# Shaping a minibinder against a GAF domain protein from Mikania micrantha

The surface this binder covered was a shallow-looking arrangement of strands, rich in aromatic and aliphatic side chains and bordered by helices and a lysine-bearing loop. It belonged to a GAF domain-containing protein from Mikania micrantha. The starting design, a helical minibinder of 81 residues, laid its second helix across the strands and reached the loop with its N-terminal end.

Target sequence: MNSEGIENIINEFIYEKGSALFQCWQYKLDQGNPSLTVEGQPFRFYKKCKGLERYRTNCLTNDESQQYLLDGLPAEERIAYQRTSSDPNQAMGLLVVPVYKGTRLVGFIELTTHKPKKDYDDEFLRLSSLLKREGFATKGLTV

Starting binder: LTEADREEQRRRVRRGLREQPAELAAAFERVTTREEADDLLGPVVGYEFLLRKAALGTGVEATEEEREFVRAMKAALRARR

Predicted complex (target, then binder):
């Protein structure tokens, strides 16, 4: 993903409703093998907390595409990965936004909030505007 | 967040994801080149990623139909390469 435009976005995106993590997932296609990784990509904590730091560490150590490809057993292989989200007292909210350059998917931006919100419409609109300014497009799917 | 809020969130997430398979299938029918297959593989993997994130954020797991669709699309696109 073009890091200069993304770094401009991350520096201008403000979140003041509590602890949050802004992460970038780079999509790569290597000889027909897709992958998504946050490694080496820009990120920002808004008011760090232990839960969000643990979540980022999990994202760095897990290859999301590898988990989807293992033996066609995606549900059972997610048990260990779900530990951070299955505790009602540690449940977090997510906004996940696809990022395109032209017609090509280049990755996703993920905003993870320690306290889940009812919706992320305001955050999505602000992020979409910043993406468009930097020459990216999005298909708005919010969580 | 109340239980009513969580139920509404689940409904919005499911509604947002429901249209993806039909759009991906329509795009697949138009694929004629390796480059086009590579270009569509990204959105398919993206749909899979979104299903996982939706499960993580709401607790609503992907259905067997959704998982099978992803597997079938990946296999079909790899065969077109």
């Amino acid at each position: 993903m073009n890091s200069e435009g993304i770094e401009n976005i991350i520096n201008e995106f403000i979140y003041e409703k509590g602890s949050a993590l802004f992460q970038c997932w780079q999509y790569k296609l290597d000889q027909g093998n897709p992958s998504l990784t946050v490694e080496g990509q820009p990120f920002r904590f808004y008011k760090k907390c232990k839960g969000l730091e643990r979540y980022r560490t999990n994202c760095l150590t897990n290859d999301e595409s590898q988990q989807y490809l293992l033996d066609g057993l995606p549900a059972e292989e997610r048990i260990a990965y779900q530990r951070t989200s299955s505790d009602p007292n540690q449940a977090m909210g997510l906004l996940v936004v696809p990022v395109y350059k032209g017609t090509r998917l280049v990755g996703f931006i993920e905003l993870t909030t320690h306290k889940p919100k009812k919706d992320y419409d305001d955050e999505f609109l602000r992020l979409s505007s910043l993406l468009k300014r930097e020459g990216f497009a999005t298909k708005g799917l919010t969580v | 967040l109340t239980e009513a809020d969580r139920e509404e969130q689940r409904r919005r997430v499911r509604r947002g994801l429901r249209e993806q398979p039909a759009e991906l299938a329509a795009a697949f029918e138009r694929v004629t080149t390796r480059e086009e297959a590579d270009d569509l593989l990204g959105p398919v993997v993206g749909y899979e990623f979104l299903l996982r994130k939706a499960a993580l954020g709401t607790g609503v797991e992907a259905t067997e139909e959704e998982r099978e669709f992803v597997r079938a699309m990946k296999a079909a696109l790899r065969a077109r390469r």

All structures and outcomes here were computed, and none was confirmed by experiment. Each trial made one or more swaps in the working design, meaning the best binder so far, and was compared with it.

## Trial 1: Positions 38, 41 and 58

Swapping aspartate 38 to alanine, leucine 41 to phenylalanine and threonine 58 to glutamine was predicted to weaken binding greatly, and the swaps were discarded. The binder's Asp38 and Leu41 had rested against target Leu29 and Pro34, while Thr58 grazed target Val143. The variant could not be placed reliably on the target, leaving no way to tell which swap was responsible.

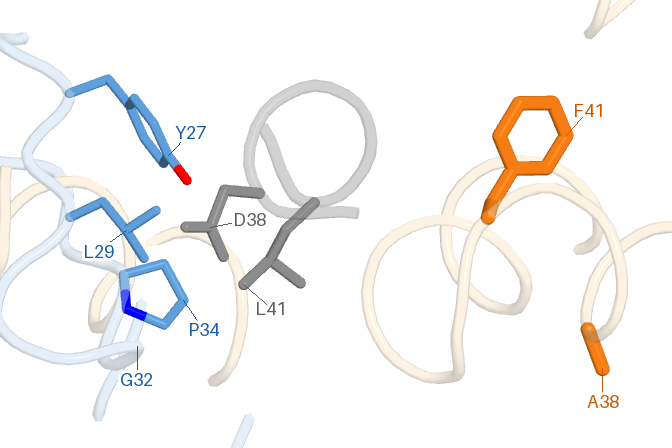
Binder leucine 41 to phenylalanine and aspartate 38 to alanine, overlaid on the earlier pose near target Leu29 and Pro34, with old side chains gray, new ones orange and target residues blue. These views use one predicted model apiece and draw its polar contacts as dashes; the text counts only contacts that most of the models share.

## Trial 2: Position 49

Changing phenylalanine 49 to tyrosine was expected to reduce affinity, so phenylalanine stayed. Its ring sat among target Trp25, Leu36, Val96 and Phe108 and also touched Glu64. Tyrosine kept the hydrophobic contacts and hydrogen-bonded to Trp25, but lost Glu64. Burying a hydroxyl means stripping away its water, a cost the new bond may not have repaid.

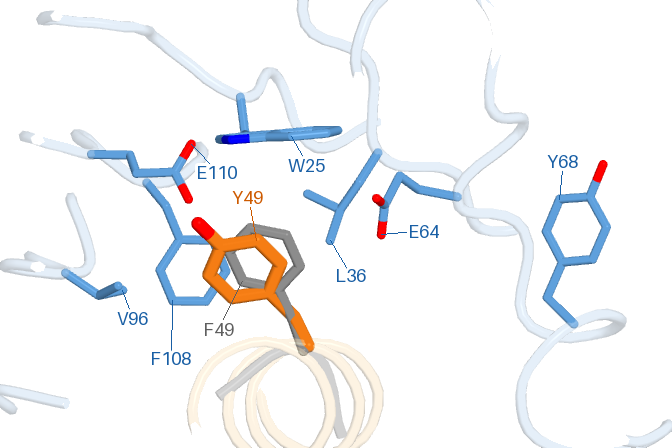
Binder phenylalanine 49 to tyrosine, among target Trp25, Leu36, Val96 and Phe108.

## Trial 3: Position 43

Changing proline 43 to aspartate was expected to enhance affinity, and this variant became the working design. Proline had only brushed target Tyr100 and Leu105, whereas aspartate hydrogen-bonded to Tyr100. Removing a proline may also have relaxed the second helix.

The binder shifted, gaining hydrogen bonds from its Asp39 to target Thr103 and from its Arg78 to the backbone of target Gly32, while loosening its hold on target Tyr27 and Pro34. The benefit may therefore have come from the whole rearrangement.

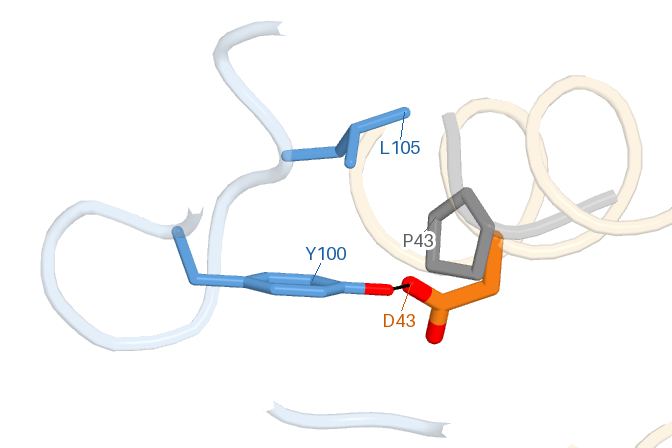
Binder proline 43 to aspartate, beside target Tyr100 and Leu105.

## Trial 4: Position 54

With alanine 54 swapped to lysine, predicted binding was weaker, and alanine was retained. Neither residue made a lasting target contact. The binder moved, however, and its Leu1 left target Pro116 while its Gln9 lost a hydrogen bond to the backbone of target Lys117. The cost seemed to be indirect.

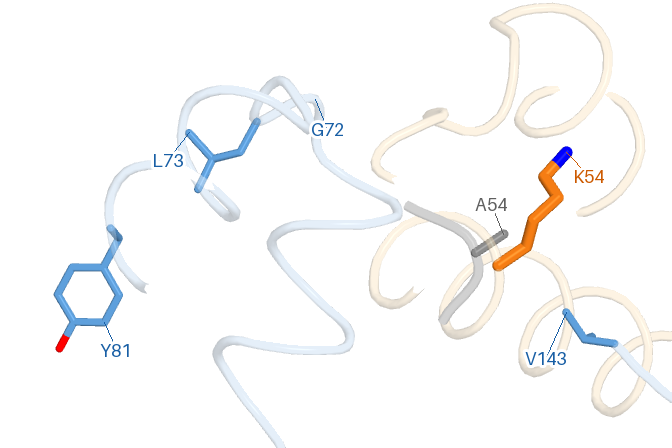
Binder alanine 54 to lysine, with target Tyr81 and Val143.

## Trial 5: Positions 16, 39 and 54

Together, glycine 16 to isoleucine, aspartate 39 to glutamate and alanine 54 to isoleucine were expected to hurt, and none was kept. Ile16 and Ile54 made new contacts with target Leu141 and Val143 respectively, and Glu39 preserved the hydrogen bond to target Thr103. These seemingly favorable contacts did not explain the result.

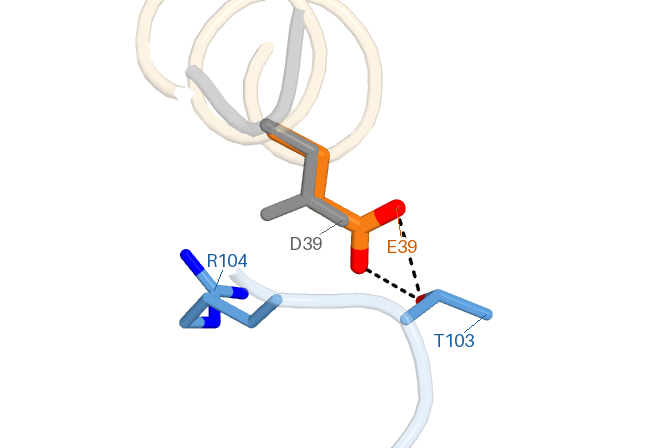
Binder aspartate 39 to glutamate, beside target Thr103 and Arg104.

## Trial 6: Positions 49, 62 and 67

A variant with phenylalanine 49 to tyrosine, alanine 62 to lysine and arginine 67 to histidine was expected to be a much weaker binder and was dropped. Tyr49 hydrogen-bonded to target Trp25 and Glu110 but lost Tyr68, and the binder's Lys53 came away from Trp25. Lys62 and His67 only skimmed the target near Gly72. The result agreed with trial 2, though tyrosine could not be blamed for the whole decline.

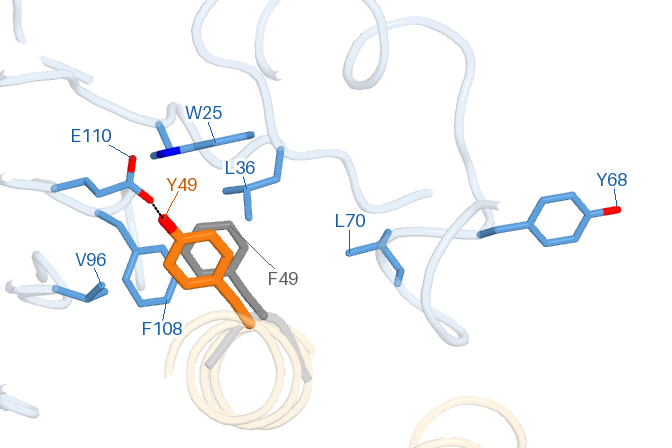
Binder phenylalanine 49 to tyrosine, with target Trp25, Tyr68, Phe108 and Glu110.

## Trial 7: Positions 20, 53 and 57

Swapping glutamine 20 to phenylalanine, lysine 53 to arginine and glycine 57 to alanine left predicted binding about the same, and the working design stood. In a shifted pose, Arg53 kept the salt bridge to target Glu110 but lost lysine's contact with Trp25 and hydrogen bond to Tyr55. Ala57 settled against target Leu94 and Val143, while Phe20 found no stable partner. Gains and losses may have cancelled.

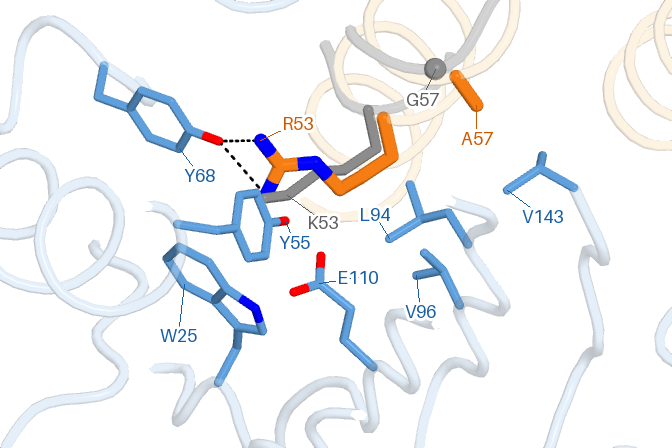
Binder lysine 53 to arginine and glycine 57 to alanine, with target Tyr55, Leu94, Glu110 and Val143.

## Trial 8: Positions 43, 48 and 51

Little change in affinity was predicted for aspartate 43 to asparagine, glutamate 48 to tyrosine and leucine 51 to valine, so they were not adopted. Asn43 still hydrogen-bonded to target Tyr100, suggesting that a charge was unnecessary there. Tyr48 gave up glutamate's packing and backbone hydrogen bond at target Leu70 for glancing contacts. The pose shifted, and position 51 stayed out of steady contact.

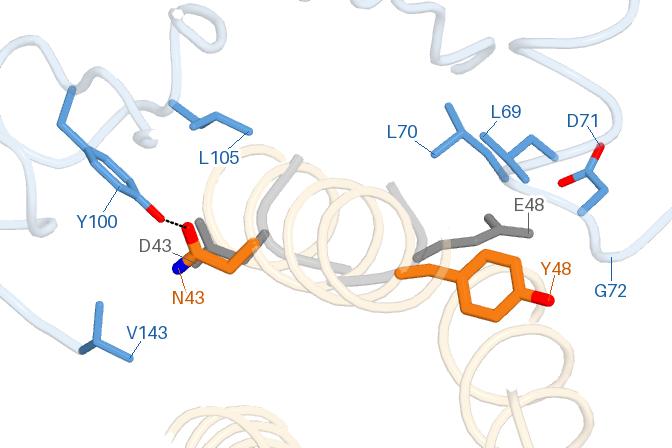
Binder glutamate 48 to tyrosine and aspartate 43 to asparagine, with target Leu70 and Tyr100.

## Trial 9: Position 13

Changing valine 13 to glycine was predicted to weaken binding, and valine remained. It had touched target Val143 in the starting design but had no steady partner in the working design, and glycine merely grazed target Leu141 and Thr142. Glycine's flexibility may have destabilized the first helix, something the contacts alone would not show.

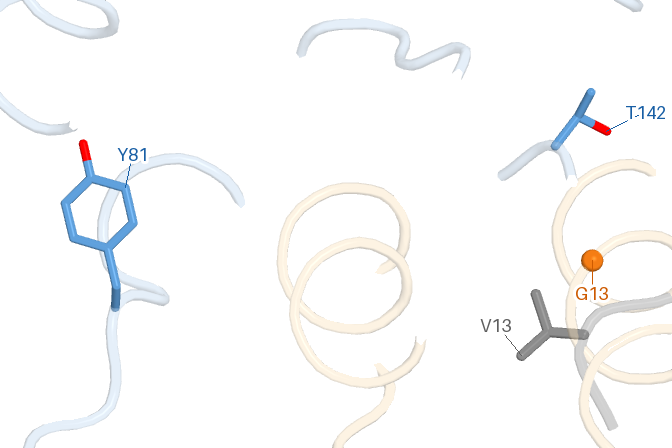
Binder valine 13 to glycine, with target Tyr81 and Thr142.

## Trial 10: Position 55

Changing alanine 55 to threonine was expected to make little difference and was not kept. Neither side chain engaged the target consistently. The binder's Phe49 lost its contact with target Tyr68, apparently at little cost.

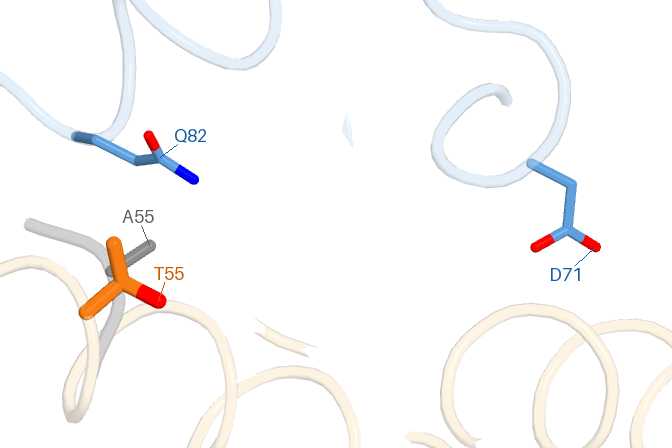
Binder alanine 55 to threonine, with target Asp71 and Gln82.

## Trial 11: Position 39

Predicted affinity held level when aspartate 39 was swapped to glycine, and aspartate stayed. The hydrogen bond to target Thr103 disappeared, leaving only a faint touch on Arg104, and the binder shifted so that its Phe49 again left target Tyr68. An exposed hydrogen bond competes with water, which may be why this one seemed dispensable.

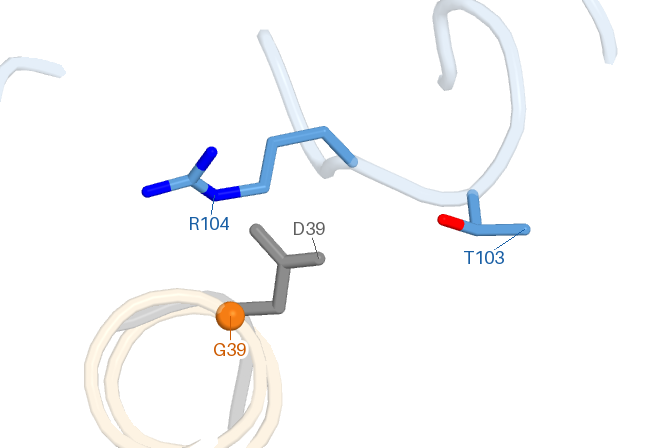
Binder aspartate 39 to glycine, beside target Thr103 and Arg104.

## Trial 12: Position 62

Swapping alanine 62 to proline was expected neither to help nor to hurt, and it was set aside. This binder loop position made no persistent target contact in either form. Loops often accommodate proline's rigid backbone more easily than helices do.

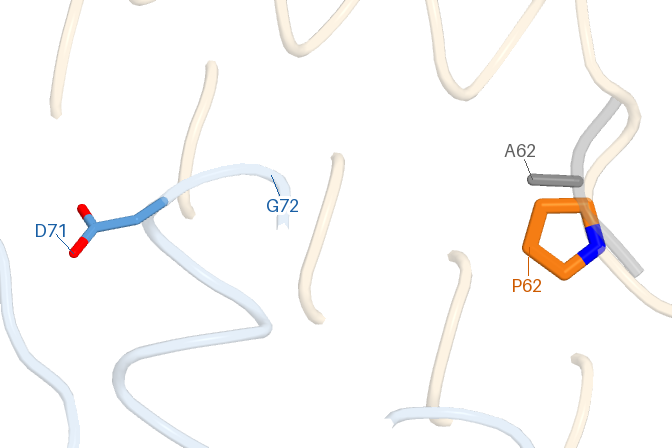
Binder alanine 62 to proline, with target Asp71 and Gly72.

## Trial 13: Position 58

Changing threonine 58 to serine was predicted to strengthen binding, and serine joined the working design. Neither residue held a steady target contact, so the contacts offered no direct explanation. The pose did shift, and losing a methyl group near the end of the second helix may have let the binder settle differently.

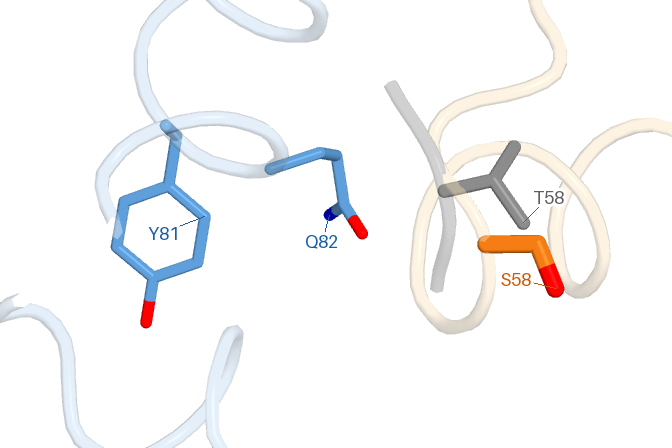
Binder threonine 58 to serine, with target Tyr81 and Gln82.

## Trial 14: Positions 55, 71 and 78

The combination of alanine 55 to glutamate, arginine 71 to lysine and arginine 78 to leucine left expected affinity essentially unchanged and was not carried forward. Lys71 still touched target Asp71 but lost the salt bridge. Leu78 traded hydrogen bonds with target Gly32 and Asn33 for packing against Gly32, and Glu55 stayed uninvolved. A new hydrogen bond from binder Lys74 to the backbone of target Tyr68 may have offset some losses.

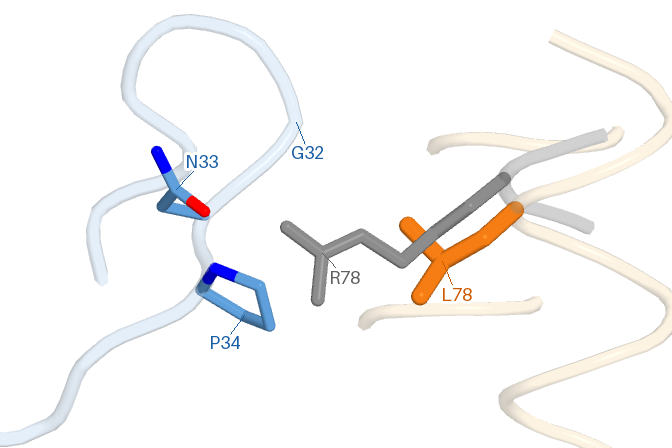
Binder arginine 78 to leucine, beside target Gly32, Asn33 and Pro34.

## Trial 15: Positions 1, 57 and 78

Predicted binding was weaker with leucine 1 to isoleucine, glycine 57 to leucine and arginine 78 to glutamine, so all were discarded. Ile1 lost target Lys118, and Gln78 kept the hydrogen bond to target Gly32 but not Asn33. Leu57 reached target Leu94, yet binder Gln20 and Leu50 came away from target Leu141 and Val143. The bulky leucine may have propped the interface apart, though its effect was not isolated.

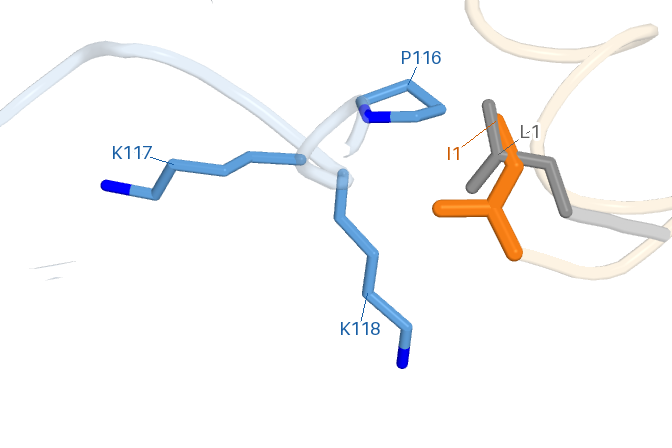
Binder leucine 1 to isoleucine, beside target Pro116, Lys117 and Lys118.

## Trial 16: Position 61

Changing glutamate 61 to arginine had no clear effect on predicted binding, and glutamate was retained. It had only grazed target Gln82, while arginine formed salt bridges with target Glu76 and Glu77. Complementary charges on a flexible, exposed loop may gain little once the costs of shedding water and losing mobility are paid.

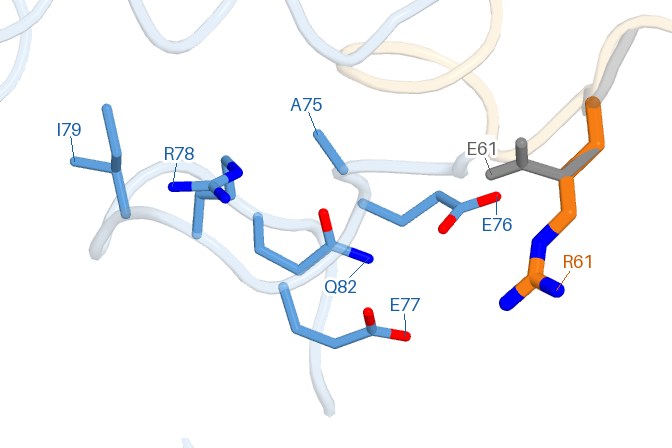
Binder glutamate 61 to arginine, near target Glu76, Glu77 and Gln82.

## Trial 17: Position 5

Swapping aspartate 5 to glutamate was expected to reduce affinity, and the swap was dropped. Both residues lay against target Lys118 and carried the same charge, but the pose shifted. The extra methylene may have upset a close fit between the first helix and the target's loop.

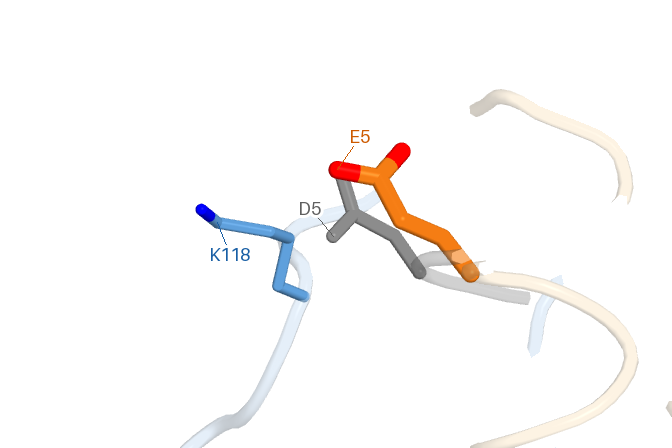
Binder aspartate 5 to glutamate, beside target Lys118.

## Trial 18: Position 5

Changing aspartate 5 to tyrosine was expected to hurt badly, so aspartate stayed. Tyrosine still touched target Lys118, but binder Leu1 lost Lys117 and Lys118, and binder Gln9 lost its hydrogen bond to the Lys117 backbone. A salt bridge gained between binder Arg52 and target Glu64 did not compensate. Taken with trial 17, this suggested that the loop preferred a short acidic neighbor.

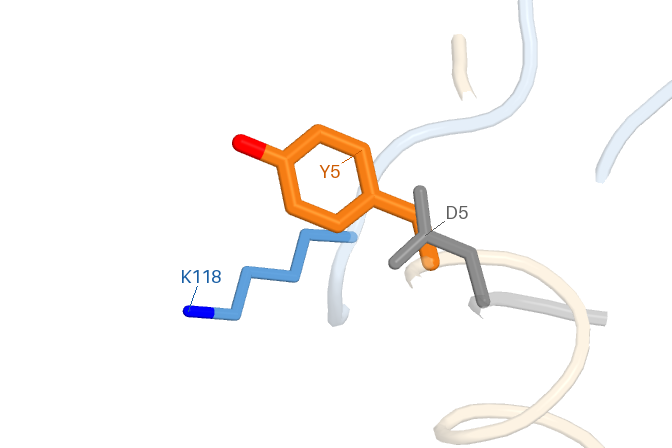
Binder aspartate 5 to tyrosine, beside target Lys118.

## Trial 19: Positions 42, 67 and 78

With glycine 42 to alanine, arginine 67 to leucine and arginine 78 to leucine, the variant was expected to be a stronger binder, and it became the working design. Ala42 rested on target Tyr27, which glycine had only brushed. Leu67 made no steady contact but removed a positive charge near the target's own Arg78. The binder's Leu78 exchanged hydrogen bonds for packing on target Gly32.

Hydrogen bonds from binder Asp39 to target Thr103 and binder Asp43 to target Tyr100 were lost, as was binder Arg81's contact with Gly32. Closer packing and reduced repulsion plausibly outweighed these losses, but no single swap could be credited, and Leu78 had also appeared in the neutral trial 14.

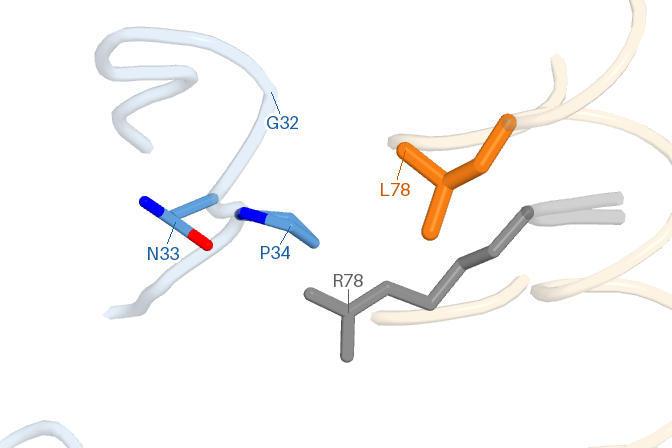
Binder arginine 78 to leucine, with target Gly32, Asn33 and Pro34.

## What the predictions favor

The best design carried proline 43 to aspartate, threonine 58 to serine, glycine 42 to alanine, arginine 67 to leucine and arginine 78 to leucine. Its predicted binding was much stronger than that of the starting design, and its interface was modelled with confidence.

Final binder: LTEADREEQRRRVRRGLREQPAELAAAFERVTTREEADDLLADVVGYEFLLRKAALGSGVEATEEELEFVRAMKAALLARR

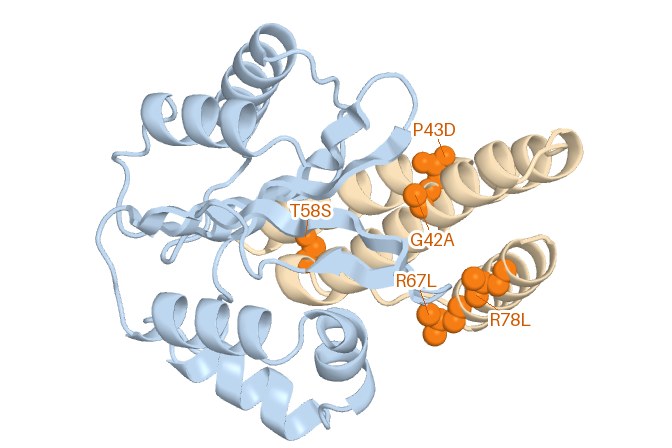
The final complex, with the target pale blue, the binder pale orange and side chains that differ from the start as orange spheres.

The predictions favored a hydrophobic second helix over the target's strands. Binder Phe49 sat among target Trp25, Leu36, Val96 and Phe108, with binder Leu50 alongside. Binder Lys53 suited the boundary, laying its carbon chain on target Leu94 and Val96 while its amine met Tyr55 and Glu110. Binder Leu41, Ala42 and Val45 covered the patch around target Tyr27 and Pro34.

At the target's lysine-bearing loop, the models favored binder Leu1 for packing, a short acidic Asp5 and Gln9 for backbone hydrogen bonds, with binder Arg12 pairing with target Asp121 nearby. They also preferred aspartate to proline at binder position 43, serine to threonine at 58 and, more tentatively, no positive charge at 67.

The binder changes to avoid, by these predictions, were a hydroxyl on the ring at 49, longer side chains at 5, glycine at 13 and lysine, or possibly any bulky residue, at 54. Extra polar contacts at the rim were no guarantee of higher predicted affinity, and keeping both the hydrophobic center and the loop well seated appeared to matter more.